# Side-chain replacements in a nanobody against an HxlR-type protein

The site on this HTH HxlR-type domain-containing protein from Methanobacteriaceae poses a mixed chemical problem. Its helices and loops present nonpolar side chains alongside amides and charges of both signs, so a binder must cover greasy surface while compensating polar groups for the water they lose. All structures and binding effects described here are predicted by computation, and none is measured.

Target sequence: MSNKKCPARQVETLIKVITKRWNLQILYDMFNGKRHFNEFKENKPDLLNKTLSRCLHELESNYLIIKKINSNDEKDTEYILTENGRLLNRVIYDLMVYSMEIDKNNEYFTEEYKKIMKKQAKITLNIE

Starting nanobody (VHH): EVQLVESGGGLVQAGGSLRLSCVASGIGSSLDFMAWYRQPPGNERDWVATIFRRGPIYADSVKGRFTVSRDNAKNTLYLQMNSLEPEDTATYYCWDFESFIWGQGTLVTVSS

The two are predicted to dock like this:
């Protein structure tokens, strides 16, 4: 059942996609300049090829990314944020900030650490 | 596990230069998101610089004098320190934002 007149219900569908274990991290990787399949696996030892393929397909099916095959070589495949995907930058930023604020017992989330993380994240996510 | 080993500290006169190294090792180690911190004698640890994929950022007190860089082939993070001042005297630590691991530190002493 679709409710095109209710933004809150439309957000529900998007939330199910972006809250899956790897999808948000893959989107963040793309803001960080990663575009190739192997790049998304960096520093994710638990991310299997089958799982990554499924995540990329899901993100593409939801119009957040596109798969670009260079005309010279089909193995030179890139995954690129769409305009819709790029609009998630502030959502990702606010979720990062929120997660640091609610984890009150985390000894690593000092005020200095949070300032550094926010500064870095604004650059990565192209936020003024 | 991830291990970080700093080196290159020592005694240097004011106005001098020194290059610190931080070698990362172990399963899951990377140089994707790293920082340099320093702890002056009798003081708390201060942030110096952070390196990430979209570029480095620096504390105001070192901007223009210090440069952070990395060599992925050697799995090594560098801190080039120029125009050193006595206020730069500290134990310098590297930090990995992904594993939350500190190195052991390397002492830099800047004499006047």
């Amino acid at each position: 059942m679709s409710n095109k007149k209710c933004p809150a219900r439309q957000v529900e569908t998007l939330i199910k996609v972006i809250t899956k274990r790897w999808n948000l991290q893959i989107l963040y990787d793309m803001f960080n300049g990663k575009r190739h399949f192997n790049e998304f696996k960096e520093n994710k030892p638990d991310l299997l090829n089958k799982t990554l393929s499924r995540c990329l397909h899901e993100l593409e099916s939801n119009y957040l990314i596109i798969k670009k095959i260079n005309s010279n070589d089909e193995k030179d495949t890139e995954y690129i944020l769409t305009e819709n995907g790029r609009l998630l930058n502030r959502v990702i930023y606010d979720l990062m900030v929120y997660s640091m604020e609610i984890d009150k017992n985390n000894e690593y989330f000092t005020e200095e650490y949070k300032k550094i993380m926010k500064k870095q994240a604004k650059i990565t996510l192209n936020i003024e | 596990e991830v291990q970080l080993v700093e080196s290159g500290g020592g005694l240097v006169q004011a106005g001098g230069s020194l290059r610190l190294s931080c070698v990362a090792s172990g399963i899951g180690s990377s140089l994707d998101f790293m920082a340099w911190y320093r702890q002056p004698p009798g003081n708390e640890r201060d942030w110096v610089a952070t390196i990430f994929r979209r570029g480095p950022i620096y504390a105001d007190s070192v901007k223009g004098r210090f440069t952070v860089s990395r060599d992925n082939a050697k799995n090594t993070l560098y801190l080039q320190m120029n125009s050193l001042e006595p206020e730069d005297t500290a134990t310098y630590y590297c930090w990995d934002f992904e594993s939350f691991i500190w190195g052991q530190g390397t002492l830099v002493t800047v004499s006047s």

Numbering is sequential along each chain and follows no antibody scheme. Residues belong to the binder unless marked as the target's. Each variant is made from, and compared with, the parent sequence, meaning the best design so far.

## 1. D32N/R53Y/F100H

In CDR1, D32 lies near the like-charged target E42. R53 in CDR2 forms a salt bridge with target E39, rests against target N32 and K34, and hydrogen-bonds to the target N32 backbone. F100 in CDR3 contacts target Y108.

The calculation strongly disfavors the variant, and the parent stays. No reliable pose emerges; losing the salt bridge may contribute, but the replacements cannot be separated.

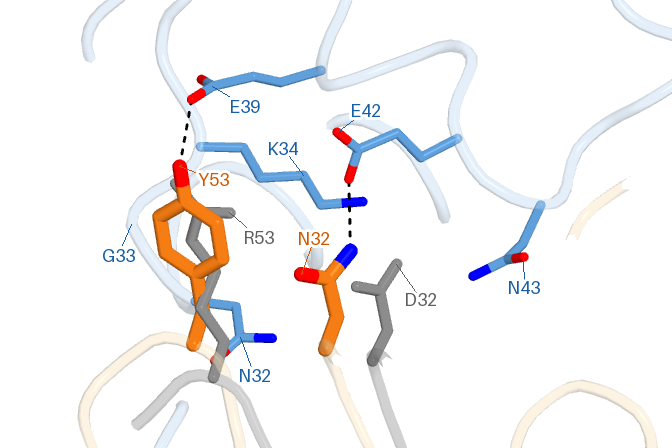
R53Y and D32N near target N32, K34, E39 and E42, with old side chains gray, new ones orange and target residues blue. In every panel, a dashed line is a polar contact in that particular model; the discussion ignores those that don't recur across predictions.

## 2. S29D/D32M

S29 in CDR1 has no persistent contact, while D32 sits near target E42. The pair is predicted to be harmless but brings no gain, and is not kept. M32 makes no lasting contact and D29 now lies against target E42, so one repulsion may simply replace another.

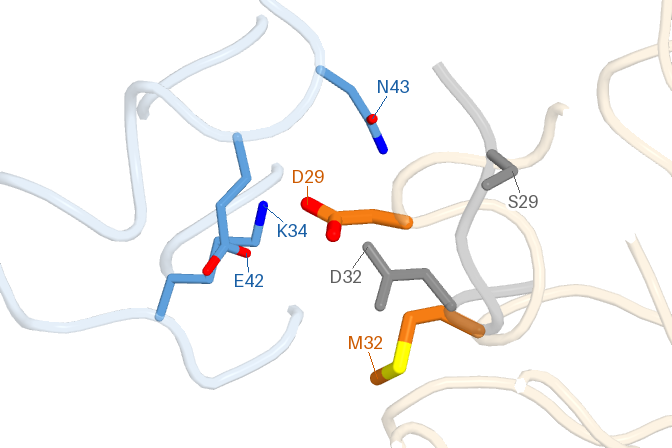
D32M and S29D near target K34, E42 and N43.

## 3. G28A/F33W/I57L

In CDR1, G28 grazes target N43 and F33 lies against target M117 and Q120. I57 in CDR2 contacts target K119. This combination is computed to be unfavorable and is dropped. Although the chemistry is conservative, the altered shapes may fit poorly; no dependable pose is available to confirm this.

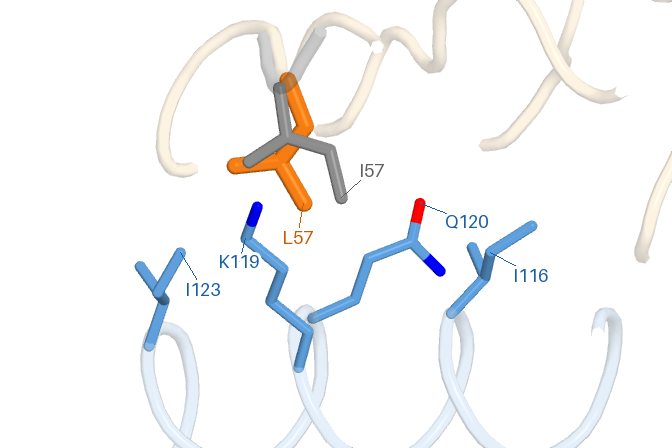
I57L among target I116, K119, Q120 and I123.

## 4. R54I/F97Y

R54 in CDR2 hydrogen-bonds to target N126 and the target F31 backbone, and touches target N32 and T124. F97 in CDR3 rests on target Y113 and M117.

The variant is predicted to destabilize the complex greatly and is discarded. Its placement is uncertain, but isoleucine cannot make arginine's side-chain hydrogen bonds, and the tyrosine hydroxyl could be costly to bury.

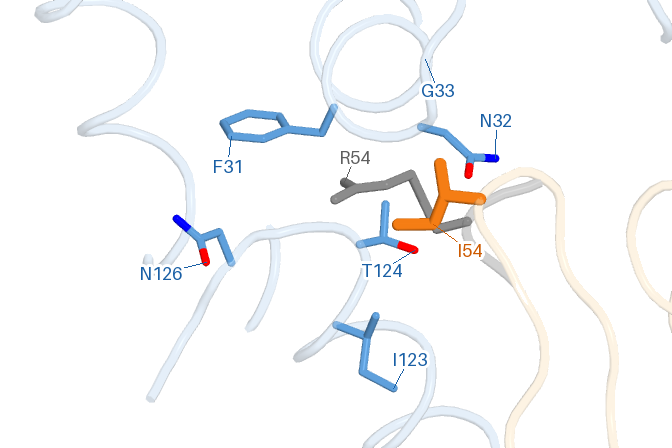
R54I near target F31, N32, T124 and N126.

## 5. G28R/T50D/E98L

G28 brushes target N43, and T50 in CDR2 brushes target I116. E98 in CDR3 lies against target N43 and hydrogen-bonds to it. The result is computed to be highly unfavorable, leaving the parent in place. With no trustworthy pose, the lost hydrogen bond and a new charge beside nonpolar surface remain only possible causes.

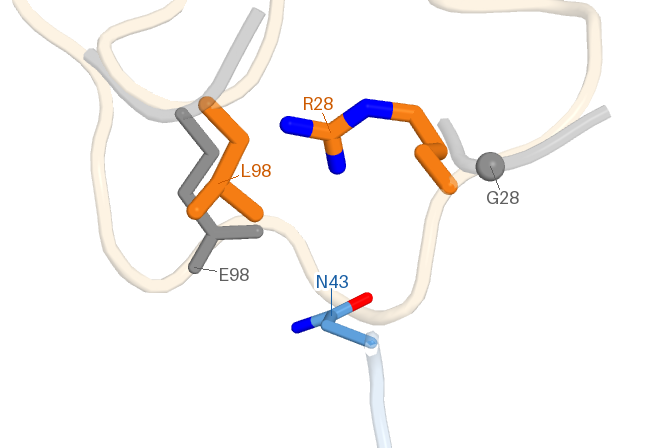
E98L and G28R near target N43, with the variant laid onto the parent's pose.

## 6. F52E/E98H

F52 in CDR2 covers target Q120 and I123, and E98 hydrogen-bonds to target N43. Replacing both is predicted to be very harmful, and neither change is kept. The binder cannot be placed with confidence, though a carboxylate beside target I123 would plausibly be costly to desolvate.

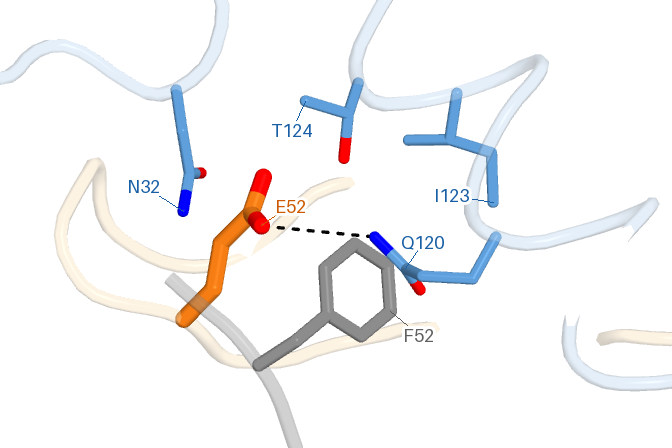
F52E near target N32, Q120, I123 and T124.

## 7. S30R/S99R

S30 in CDR1 hydrogen-bonds to target N43, whereas S99 in CDR3 has no steady partner. The calculation favors this variant, which becomes the parent sequence.

R30 lies against target E42 in a salt bridge, and R99 hydrogen-bonds to target N43. The long cationic side chains appear to suit this acidic, polar loop, although their individual shares are unresolved.

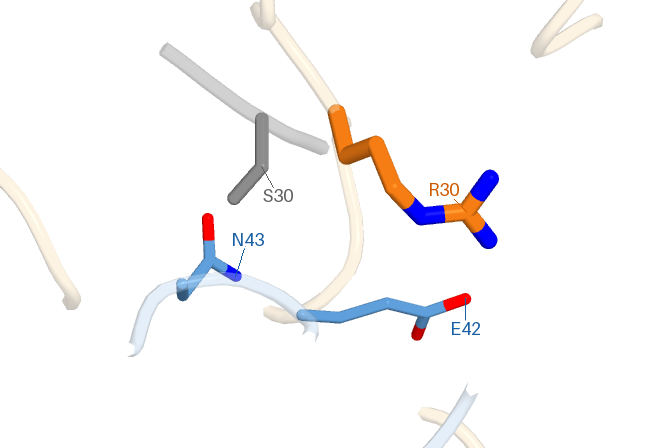
S30R beside target E42 and N43.

## 8. R30Y/F52Y/W95Y

R30 pairs with target E42, F52 covers target Q120 and I123, and W95 in CDR3 leans on target Y108. The tyrosines together are strongly disfavored by the calculation and are not adopted. No convincing pose results. Lost charge pairing, an added hydroxyl at 52 and a smaller ring at 95 could each matter.

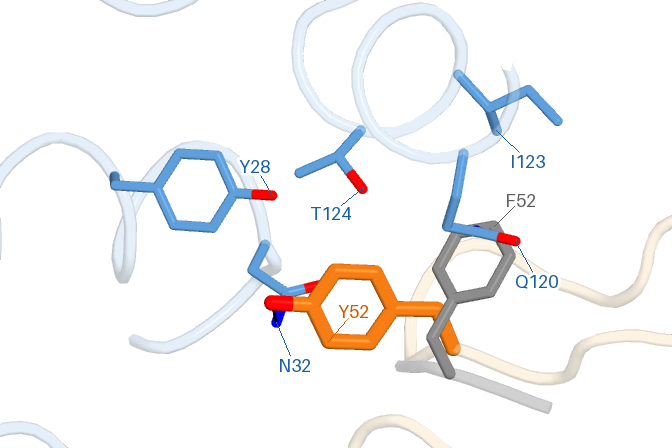
F52Y near target Y28, N32, Q120, I123 and T124.

## 9. R30S/E98D

R30 forms its salt bridge with target E42, and E98 hydrogen-bonds to target N43. The computed effect is about neutral, so the parent is retained.

S30 has no stable contact, and D98 only grazes target N43. R53 gains a salt bridge to target E42, but approaches the like-charged target K34 and loses its bond to the target N32 backbone. These changes may offset one another, suggesting that the R30 salt bridge is dispensable.

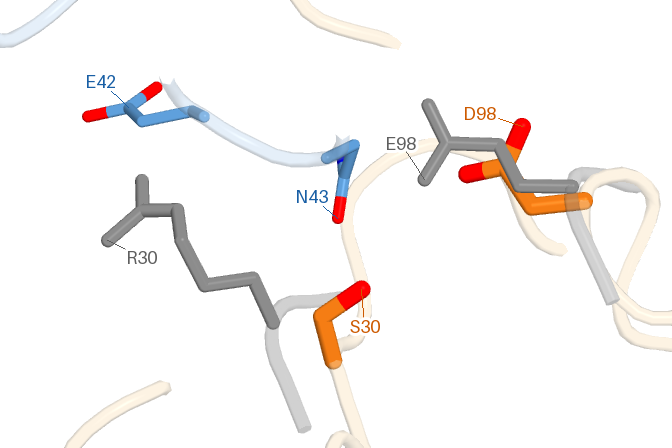
R30S and E98D beside target E42 and N43.

## 10. D32R/I57E/R99Q

D32 is near target E42, I57 contacts target K119, and R99 hydrogen-bonds to target N43. A large destabilization of the complex is predicted, and the variant is set aside. The new charges look complementary to their target neighbors, yet no reliable pose forms. Loss of nonpolar packing at 57 may outweigh any attraction.

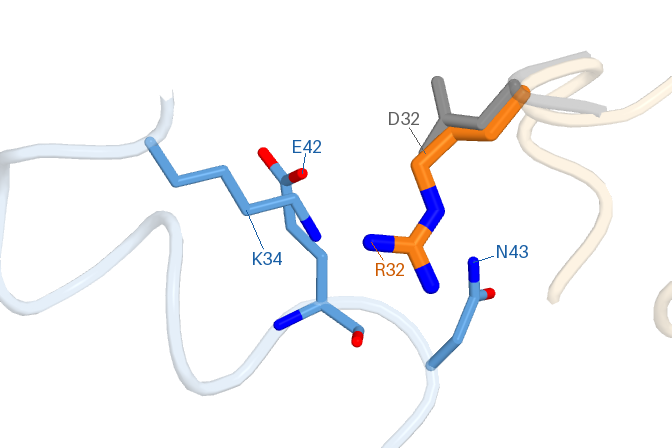
D32R near target K34, E42 and N43, with the variant laid onto the parent's pose.

## 11. R53N/I57T

R53 engages target N32, K34 and E39, while I57 rests on target K119. This pair is computed to be very unfavorable, and the parent stands. The geometry is unresolved, but the smaller side chains give up charge at 53 and nonpolar surface at 57, either of which could hurt.

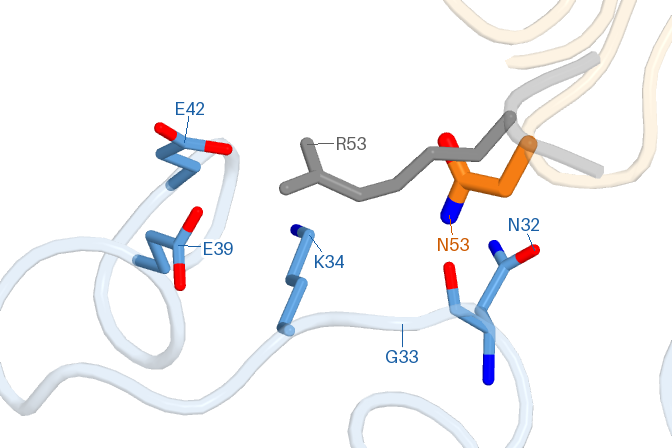
R53N near target N32, K34, E39 and E42, with the variant laid onto the parent's pose.

## 12. R53N/Y58W

The same replacement of R53, the partner of target E39, accompanies a change at Y58 in CDR2, which skims target K119. The variant is predicted to be harmful and is dropped.

N53 retains only contact with target N32, and W58 remains peripheral. The arginine's lost interactions are therefore the likelier cause.

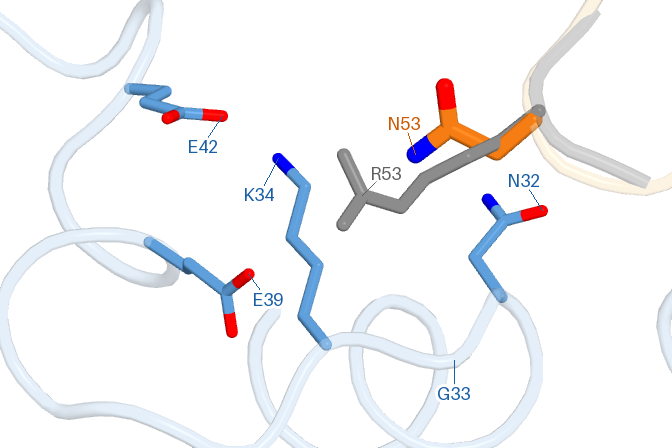
R53N near target N32, G33, K34, E39 and E42.

## 13. F52N/R54K/F100H

F52 covers target Q120 and I123. R54 hydrogen-bonds to target F31, T124 and N126, and F100 contacts target Y108. The set is predicted to stabilize the complex, and all three replacements are carried forward.

N52 hydrogen-bonds to target N32, Q120 and T124. K54 touches target N32 and T124 without arginine's hydrogen bonds, and H100 still meets target Y108. Elsewhere, T50 bonds to target Q120, and D32 gains a hydrogen bond to target N32 and a salt bridge with target K34. Backbone-mediated bonds from framework W47 to target E112 and from R53 to target N32 disappear. The polar network around N52 plausibly outweighs these losses, though no variant isolates it.

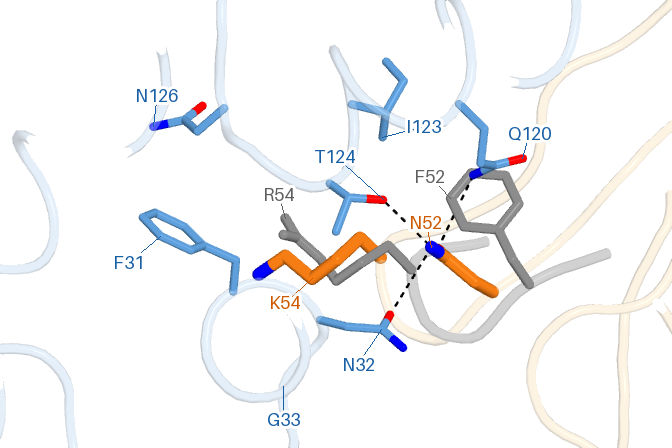
R54K and F52N among target F31, N32, Q120, T124 and N126.

## 14. F97V/R99H

F97 sits on target Y113 and M117, while R99 now only brushes target N43. The calculation strongly disfavors the pair, so the parent is unchanged.

The binder shifts: V97 meets target Q120, H99 bonds to target N43, and E44 pairs with target K115. R30 leaves target E42, and D32 loses its bonds to target N32 and K34. Valine may be too small to anchor CDR3 as the ring does.

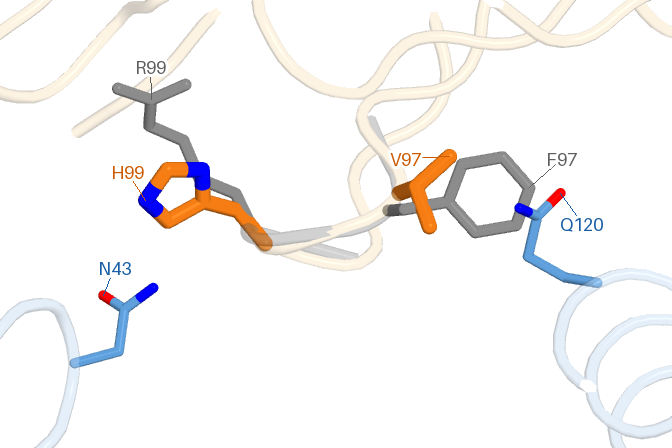
F97V and R99H near target N43 and Q120, with the parent laid onto the new pose.

## 15. D32N/E98D

D32 hydrogen-bonds to target N32 and pairs with target K34; E98 touches and bonds to target N43. These replacements are predicted to be helpful and enter the parent sequence.

Binder N32 keeps the bond to target N32 but gives up the salt bridge, and D98 preserves the contacts with target N43. The contacts do not explain the gain, although removing a negative charge near target E42 might help.

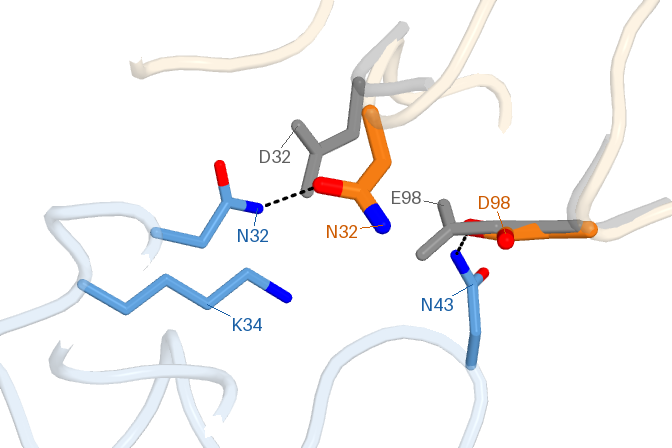
D32N and E98D near target N32, K34 and N43.

## 16. R30N/D98E

R30 lies against target E42, and D98 hydrogen-bonds to target N43. The variant is computed to be unfavorable and is not retained.

N30 still touches target E42, and both N30 and E98 bond to target N43. Binder N32 switches its hydrogen bond from target N32 to target E42. That rearrangement may be the cost, but the contacts give no clear answer.

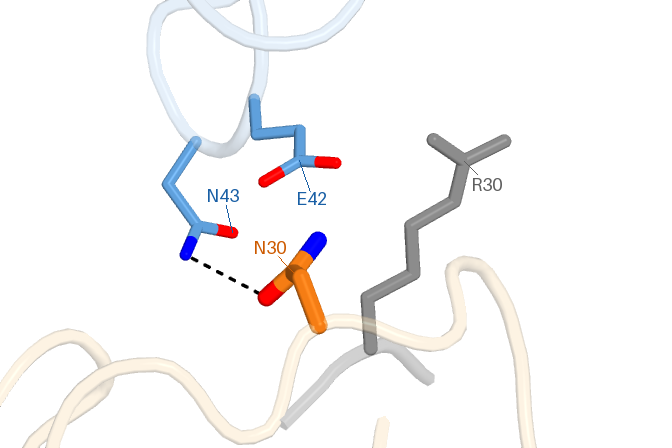
R30N beside target E42 and N43.

## 17. F33W/R53Y/I57V

F33 contacts target M117 and Q120, R53 forms salt bridges with target E39 and E42, and I57 spans target K119, Q120 and I123. The replacements are predicted to destabilize the complex, and the parent is kept.

In a shifted pose, W33 moves to target Y28 and N32, and V57 touches only target I123. Y53 hydrogen-bonds to target E42 but cannot form salt bridges, and W47 leaves target I116. New salt bridges from E44 and R45 to target K115 and E112, respectively, apparently fail to compensate.

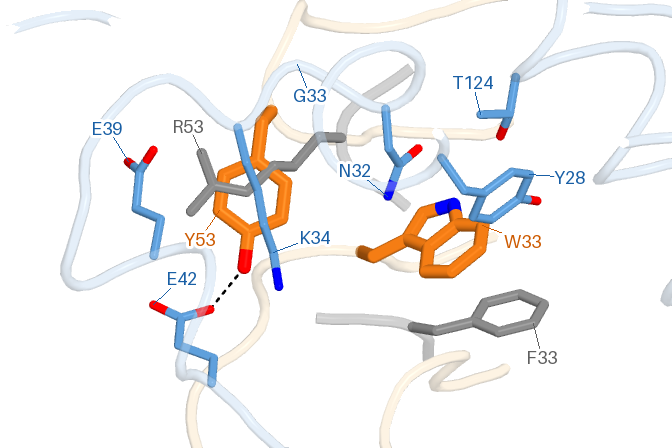
R53Y and F33W near target Y28, N32, K34, E39 and E42.

## Final design and preferences of the site

The best design is variant 15, which carries S30R/D32N/F52N/R54K/E98D/S99R/F100H. The calculation strongly favors it over the start, with moderate confidence in the modelled interface.

Final sequence: EVQLVESGGGLVQAGGSLRLSCVASGIGSRLNFMAWYRQPPGNERDWVATINRKGPIYADSVKGRFTVSRDNAKNTLYLQMNSLEPEDTATYYCWDFDRHIWGQGTLVTVSS

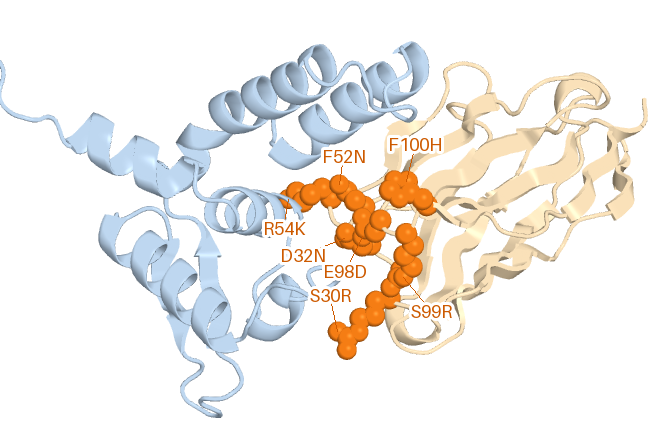
The final complex, with the target pale blue, the binder pale orange and side chains that differ from the start as orange spheres.

The predictions favor nonpolar packing on the target's helical surface: F33 and F97 around target M117, W47 on target I116, and I57 along target K119 and I123. Rings at 95 and 100 meet target Y108. Beside this packing, they favor small, neutral hydrogen-bonding groups, with binder N32, T50 and N52 collectively serving target N32, Q120 and T124. Target E39 and E42 are matched by a long cation at 53, with R30 a seemingly less essential neighbor, while D98 and R99 bond to target N43.

The predictions argue against removing R53, enlarging F33, replacing I57 or F97, or placing acids at 50 or 52. Each warning rests on combined replacements, and context matters: D32N and F100H appear both in a strongly disfavored variant and in the final design.